# A minibinder at the sheet edge of a CinA family protein

The target is a CinA family protein from a Bacillota bacterium: MIQQLFKKLEKEKLMLSSVESLTGGLFAASITSVPGASSIFSGGTVTYSLEAKRKFGVEAKTLEEFGAISKETAVEMAKNCLRNFSSQVAISFTGNAGPSSSEGKAVGLVFITIIIKTNTIEKTYNYRLNLDGDRAMIREQCVNFGIKTIMEKLNLLFPEEEK

The starting design is a minibinder of 66 residues: MITVDTKNGIFYVSSLDEESAKELEKHVKGGKLRLVIEKDAKISAEAERLLRELFAKLDEVDIEIR

Here is the predicted structure of the unmutated complex.
């Protein structure tokens, strides 16, 4: 699956970037595990604390009103990711991997935003997931969901030509 | 099966076939769609194709997977 995503990004000449909270860099590690990833991956960052999110460009008002574990924060994370890494595809991950609740929100509540932005296209896909399992399983599910979902959206937006 | 929360504009999906997917498409407004989908929802192949086409046309899609 990662290799298919890699080939699709290469074919379409799109750069991917990521910003991760609960997943702690696992998404970027998965992408960069494929030799030649520099041709399709601009970079990624981990904004684990509230201050790190603010420094990355998430508005203080958003964090105060909605918290770090929210659609609104995930969207701002992804928008800043596009800008900061000069990419066309950005994905953000924020949520509660457990084992304890955070912000009064359930373990397994995760928000993922994917933005695909070129000169002619700007699409935003927001996901609110309620994941089962322990901390490691929740984090892995986020990463796998992200890889699969980006590839699916790219195939929809940039379909193969038929002869 | 689709249940619509018209007050908040949210489509709740426990199953979806071709006809119900076409009906859902008619109610989408403003280039945005918000869905709540059950993990075990039964979605036919044709409904899935229609949803994918719809998602490609929209500017913003909000999806909750329960």
């Amino acid at each position: 699956m990662i290799q298919q995503l890699f080939k699709k990004l290469e074919k379409e000449k799109l750069m991917l970037s990521s910003v991760e909270s609960l997943t702690g860099g696992l998404f970027a590690a998965s992408i960069t595990s494929v030799p030649g990833a520099s041709s399709i991956f601009s970079g990624g960052t981990v904004t684990y604390s509230l201050e790190a999110k603010r420094k990355f460009g998430v508005e203080a008002k958003t964090l105060e009103e909605f918290g770090a574990i929210s659609k609104e924060t995930a969207v701002e994370m992804a928008k800043n990711c596009l800008r900061n890494f000069s990419s066309q595809v950005a994905i953000s991950f924020t949520g509660n991997a457990g084992p304890s609740s955070s912000e009064g929100k359930a373990v397994g509540l995760v928000f993922i935003t994917i933005i695909i932005k070129t000169n002619t296209i700007e699409k935003t896909y927001n996901y609110r997931l309620n994941l089962d399992g322990d901390r490691a399983m929740i984090r892995e599910q986020c990463v796998n969901f992200g890889i699969k979902t980006i590839m699916e959206k790219l195939n929809l937006l940039f379909p193969e030509e038929e002869k | 099966m689709i249940t619509v929360d018209t007050k908040n504009g949210i489509f709740y999906v426990s199953s979806l076939d071709e006809e119900s997917a076409k009906e859902l498409e008619k109610h989408v407004k403003g280039g945005k769609l918000r869905l709540v989908i059950e993990k075990d929802a039964k979605i036919s192949a044709e409904a899935e194709r229609l949803l994918r086409e719809l998602f490609a046309k929209l500017d913003e899609v909000d999806i909750e997977i329960r």

All structures and outcomes described here are computed predictions, untested by experiment.

The binder lays its fourth strand along a strand of the target. Binder residues D59, V61, I63 and I65 form a ladder of backbone hydrogen bonds with target T124, N126, R128 and N130. Beside it, the end of the binder's second helix hydrogen-bonds to target K123, and binder R52 rests against target L156. Salt bridges join binder K39, D59 and D62 to target D132, K123 and K71, respectively.

Each candidate is made from the baseline, the best design so far, and compared with it. Residues belong to the binder unless identified as the target's.

## K39A, I63M and E64H

Loop residue K39 pairs with target D132 and hydrogen-bonds to the backbone of target N130. On the fourth strand, I63 and E64 lie against target Y127 and R128. Set against the baseline, this candidate is a far weaker predicted binder. It has no reliable bound position. Losing the lysine's contacts may contribute, but the three changes cannot be separated.

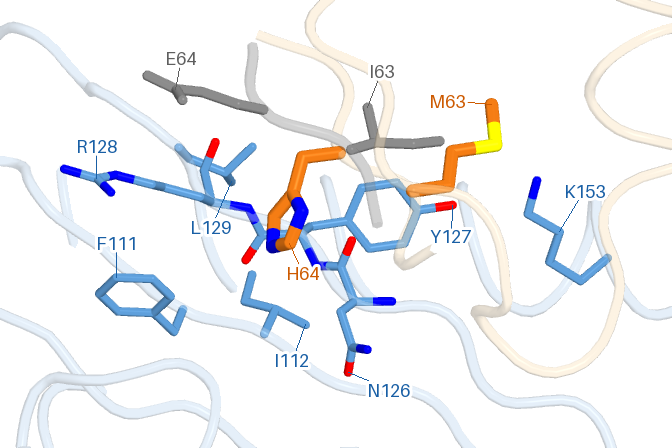
I63M and E64H are overlaid on the baseline pose near target Y127 and R128, with old side chains gray, new ones orange and target residues blue. Each close-up shows one of several predicted models, with close polar atoms joined by dashes; some don't hold up in repeat predictions, and the text doesn't count them.

## F55K and E60S

F55, on the second helix, grazes target Y125 and K153, while strand residue E60 touches target T124 and hydrogen-bonds to target N126. The computed outcome is strongly negative for binding. The candidate's placement is uncertain. Lysine could repel target K153, and serine may be too short to replace the glutamate's contacts.

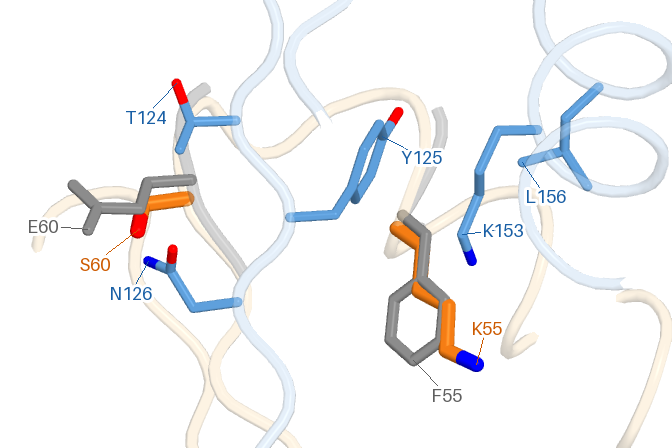
F55K and E60S appear with target T124, Y125, N126 and K153.

## R52Q and F55L

Both changes fall on the second helix, where R52 meets target L156 and F55 lightly contacts target Y125 and K153. Predicted binding goes down. No dependable complex emerges, so it is only a conjecture that the smaller side chains cover the target's helix less well.

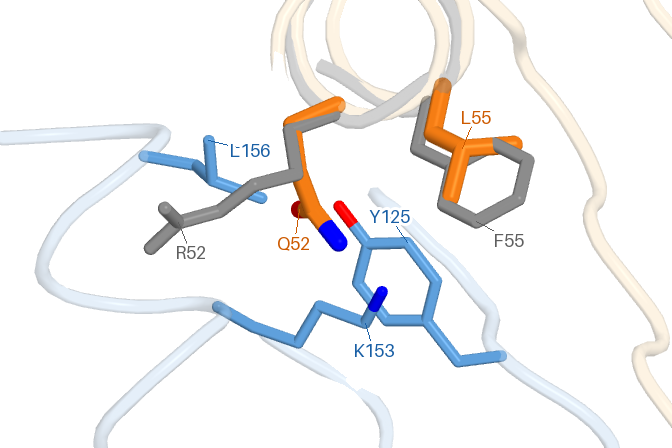
R52Q and F55L are overlaid on the baseline pose beside target Y125, K153 and L156.

## L16F, D40S and E60Q

Loop residues L16 and D40 have no consistent target contact, whereas E60 meets target T124 and N126. After these changes, the binder is expected to hold the target much more loosely than the baseline does. Its position is unresolved. Glutamine can still hydrogen-bond, so the lost charge may matter, though the loop changes could also disturb the binder's shape.

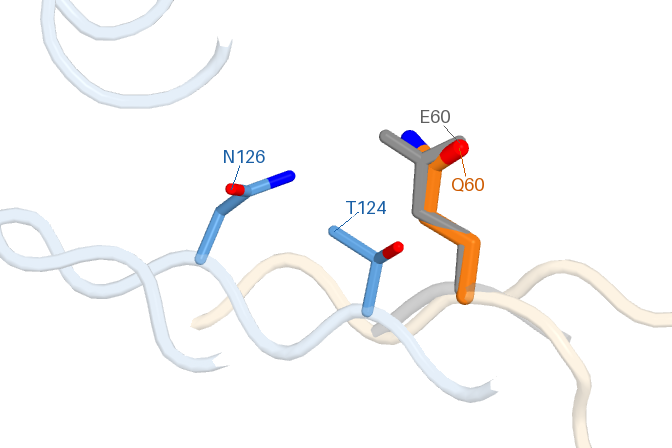
E60Q is shown with target T124 and N126.

## D62L and E64Y

On the fourth strand, D62 pairs with target K71 and hydrogen-bonds to target N126, and E64 lies along target R128. Predicted affinity falls steeply relative to the baseline. The candidate finds no convincing pose. Removing two acids beside positive target residues plausibly costs electrostatic attraction, and leucine's side chain cannot hydrogen-bond.

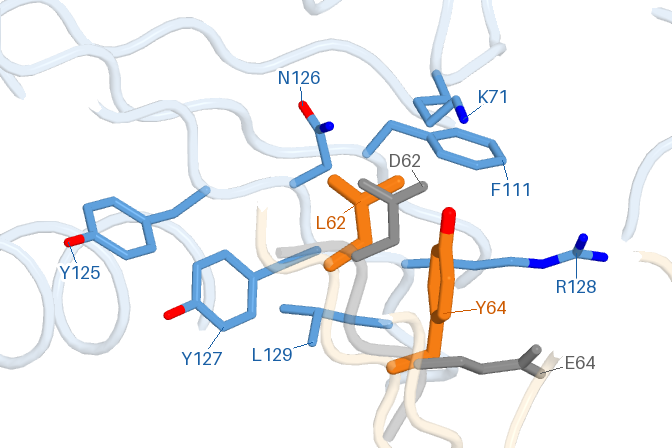
D62L and E64Y are overlaid on the baseline pose near target K71, N126 and R128.

## K39R, L58A and E64Q

K39 engages target N130 and D132, loop residue L58 bonds to target K123 through its backbone, and E64 touches target R128. The candidate is modelled as roughly equivalent to the baseline in binding. All these contacts persist, which suggests that arginine can stand in for lysine. Elsewhere, A56 replaces R52 against target L156, and the F55 backbone bonds to target Y125. The starting design remains the baseline.

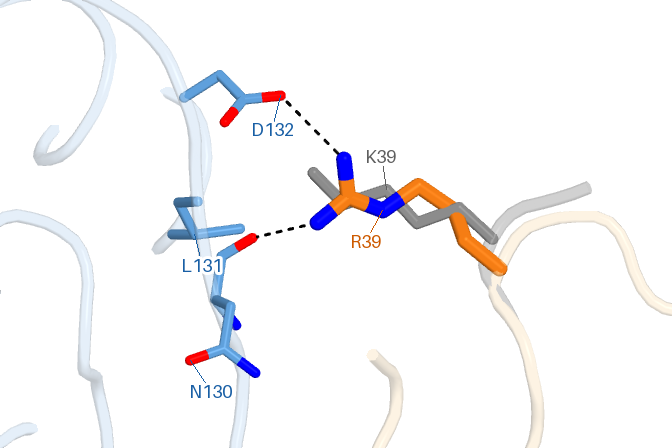
K39R is shown with target N130, L131 and D132.

## F55E and A56I

Near the end of the second helix, F55 skims target Y125 and K153, and the A56 backbone bonds to target K123. The computed outcome is positive for binding, and both changes enter the baseline. E55 forms a salt bridge with target K153, while I56 keeps the backbone bond and reaches target L156. Matching an acid to a lysine and a larger hydrophobic group to a leucine could each explain the gain.

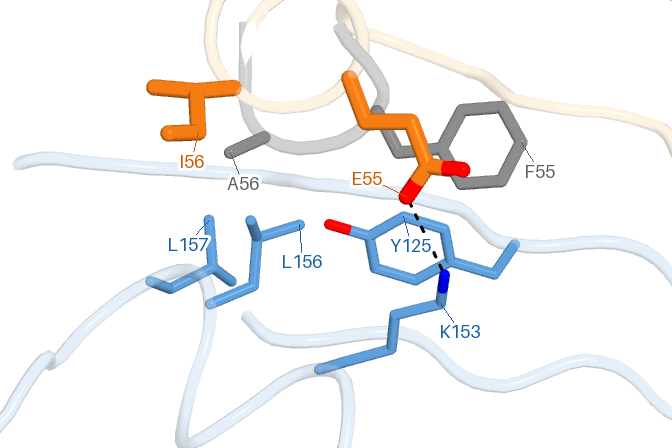
F55E and A56I appear with target Y125, K153, L156 and L157.

## I63V and R66T

I63 sits in the backbone ladder with its side chain against target Y127, and the terminal R66 only brushes target N130. Predicted binding goes down sharply. Valine and threonine keep the same partners, so the contacts do not explain the drop. Valine, one carbon smaller, may fill the space beside the tyrosine less well.

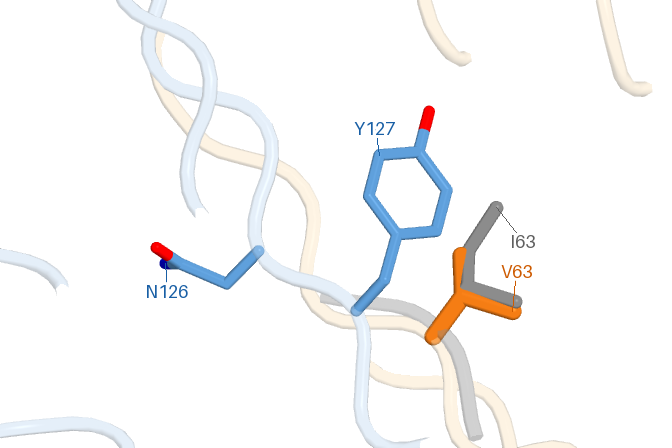
I63V is shown with target N126 and Y127.

## K39E and E64Q

K39 links to target D132 and the backbone of target N130, and E64 rests on target R128. After these changes, the modelled binder holds on far more loosely than the baseline. Q64 still meets target R128, but E39 has no lasting contact. Charge reversal beside target D132 is the likelier cause, since E64Q is tolerated in the candidate carrying K39R.

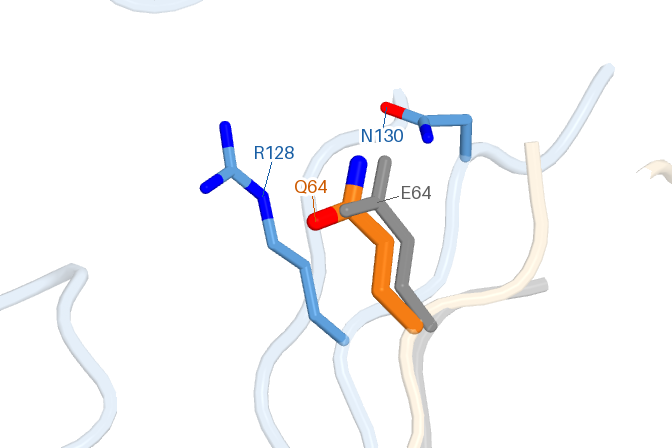
E64Q is shown with target R128 and N130.

## E55M and D62S

E55 pairs with target K153, and D62 engages target K71 and N126. For this candidate, predicted affinity falls far below the baseline's. No trustworthy arrangement is found. Neither replacement is charged, so the loss of both salt bridges is a reasonable explanation, with each one's share unknown.

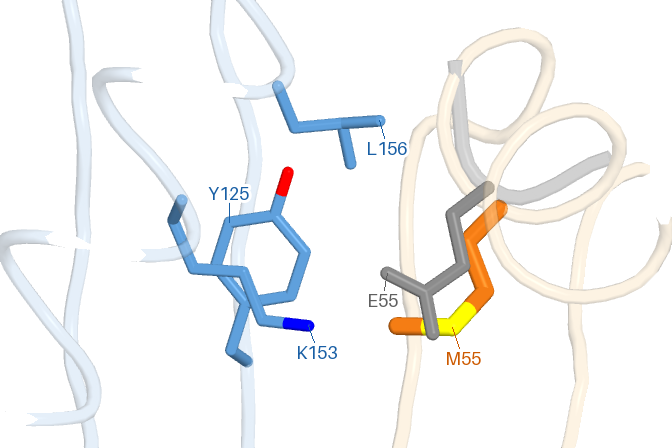
E55M is overlaid on the baseline pose near target Y125, K153 and L156.

## R52K and L58H

R52 leans on target L156, and the L58 backbone bonds to target K123. Set against the baseline, the candidate is an about equal predicted binder, and it is not carried forward. Both contacts survive. K52 comes near the like charge of target K153, while I56 reaches target L157 and D59 regains its starting salt bridge with target K123. These effects may offset one another.

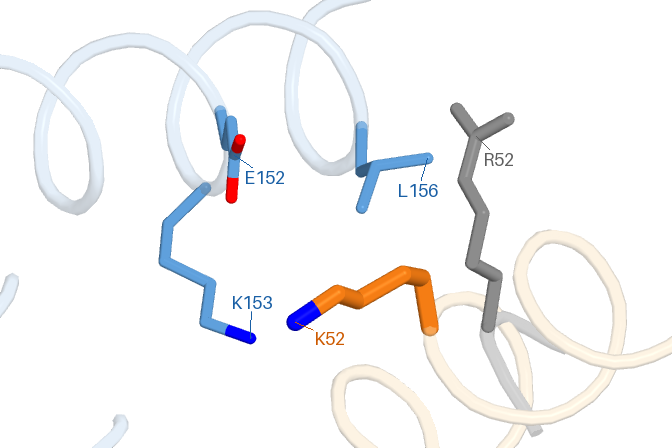
R52K is shown with target E152, K153 and L156.

## L58E and R66N

L58 contacts target K123 through its backbone, and R66 lies at the fringe of target N130. The computed outcome is negative for binding. E58 keeps the backbone bond but adds no salt bridge, and N66 remains marginal. Although I65 gains contact with target F145, K39 loses its links to target N130 and D132, so the cost may be indirect.

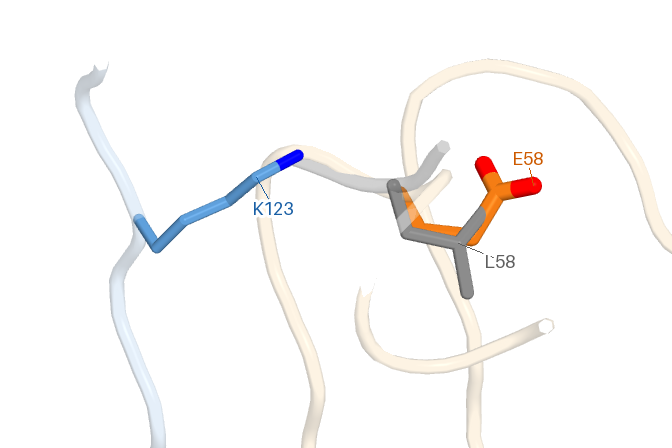
L58E is shown beside target K123.

## K39I, I63V and I65V

K39 engages target N130 and D132, while strand residues I63 and I65 lie against target Y127 and L129. Predicted binding goes down by a wide margin. The binder cannot be placed with confidence. Removing the loop's positive charge while trimming two hydrophobic side chains probably leaves this end of the interface poorly supported.

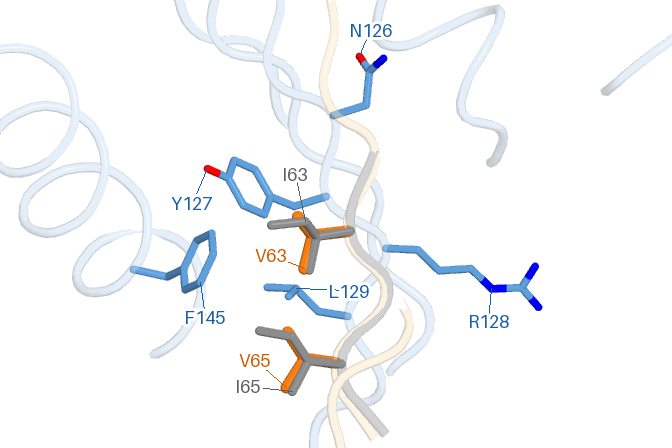
I63V and I65V appear with target Y127, L129 and F145.

## S20E, L58F and R66T

S20, on the first helix, has no regular target contact. The L58 backbone bonds to target K123, and R66 grazes target N130. After these changes, the binder is predicted to hold on much more tightly, and all three join the baseline.

The new side chains gain no partners. Instead, I56 reaches target L157, D59 pairs with target K123, and I65 recovers backbone pairing with target N130, while R52 leaves target L156. Phenylalanine may seat the loop better, but its effect is not isolated.

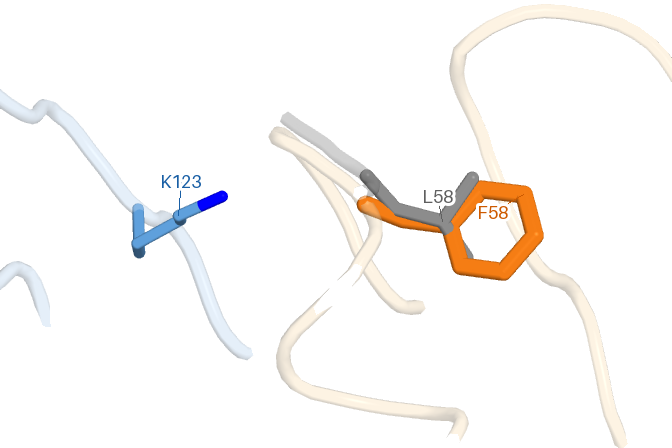
L58F is shown beside target K123.

## K57D and E60Y

K57, at the end of the second helix, now only brushes target K123, and E60 contacts target T124 and N126. Predicted affinity falls relative to the baseline. D57 stays peripheral and Y60 preserves both contacts, but I65 loses its backbone pairing with target N130. The bulky ring or the reversed charge at the helix end may shift the strand.

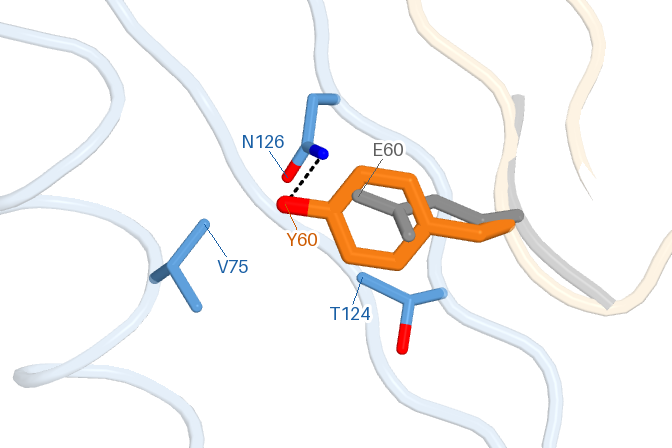
E60Y is shown with target V75, T124 and N126.

## I56T, E60L and T66I

I56 nestles against target L156 and L157, E60 meets target T124 and N126, and T66 skims target N130. This candidate is a far weaker predicted binder than the baseline. T56 no longer reaches target L157, L60 loses the hydrogen bond to target N126, and I65 loses backbone pairing with target N130. A polar group in a hydrophobic patch and a hydrophobic group at a polar site could both be costly.

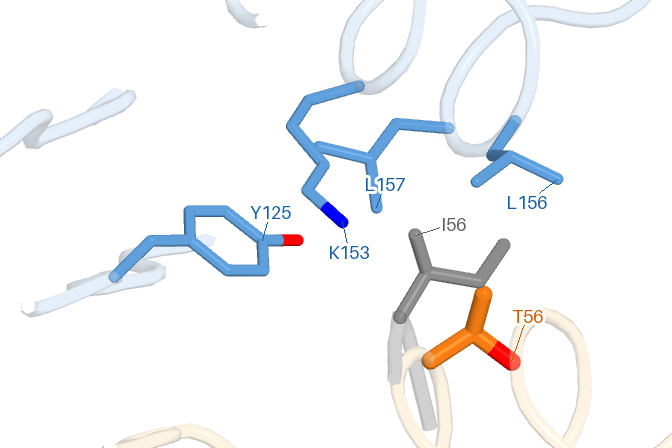
I56T is shown with target Y125, K153, L156 and L157.

## S14V and F58A

S14, on the second strand, has no stable target contact, and F58 bonds to target K123 through its backbone. The computed outcome is strongly negative for binding. A58 keeps that bond, but I56 leaves target L157, and K39 and I65 lose hydrogen bonding to target N130. Since alanine is tolerated in place of leucine earlier, phenylalanine may supply internal support that neither offers. S14V could also be responsible.

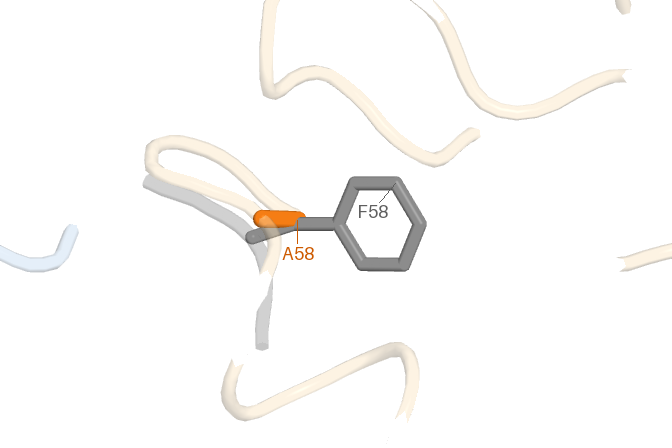
F58A is shown with no target residue near enough to draw.

## A21V and L24I

A21 and L24 lie on the first helix, and neither maintains contact with the target. Predicted binding goes up, and both changes are kept. V21 and I24 likewise stay off the interface, so direct contacts do not explain the gain. They may adjust the binder's internal packing and thereby the face it presents.

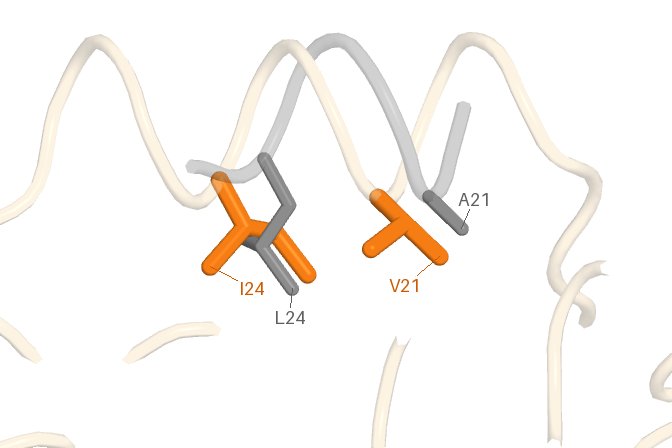
A21V and L24I are shown with no target residue near enough to draw.

## What the target wants from a binder

The best design overall has this sequence: MITVDTKNGIFYVSSLDEEEVKEIEKHVKGGKLRLVIEKDAKISAEAERLLRELEIKFDEVDIEIT

It carries S20E, A21V, L24I, F55E, A56I, L58F and R66T. Its interface is modelled with confidence, and its predicted binding is far better than that of the starting design.

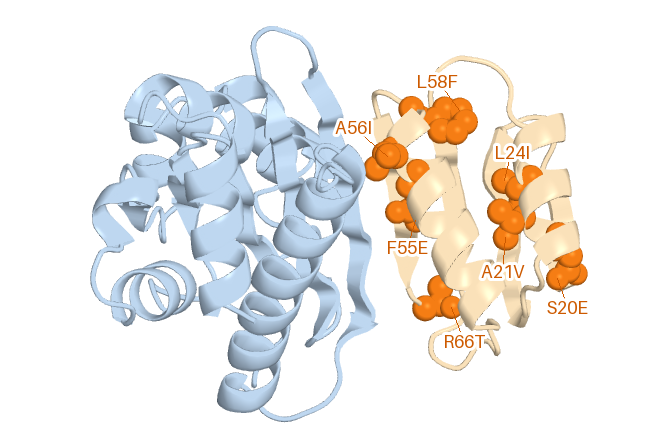
The final complex shows the target in pale blue and the binder in pale orange, with side chains that differ from the start as orange spheres.

The predictions favor a binder strand paired along target T124 to N130, with alternating chemistry. Hydrophobic V61, I63 and I65 meet target Y125, Y127 and L129. Between them, E60 hydrogen-bonds to target N126, and D62 and E64 form salt bridges with target K71 and R128. At the ends, the favored arrangement has D59 facing target K123 and lysine or arginine at position 39 facing target D132.

Against the target's helix, the predictions favor an acid at position 55 for target K153 together with a branched hydrophobic residue at 56 for target L156 and L157. R52 adds a salt bridge to target E152 in the final complex. F58, V21 and I24 accompany predicted gains and may help by shaping the binder itself.

The changes to avoid are removing or reversing the charge at 39, replacing the acids at 55, 60 and 62, shortening the isoleucines at 63 and 65, and making 56 polar. Each occurs alongside other changes, so these are patterns in the predictions, and no single residue's contribution is established.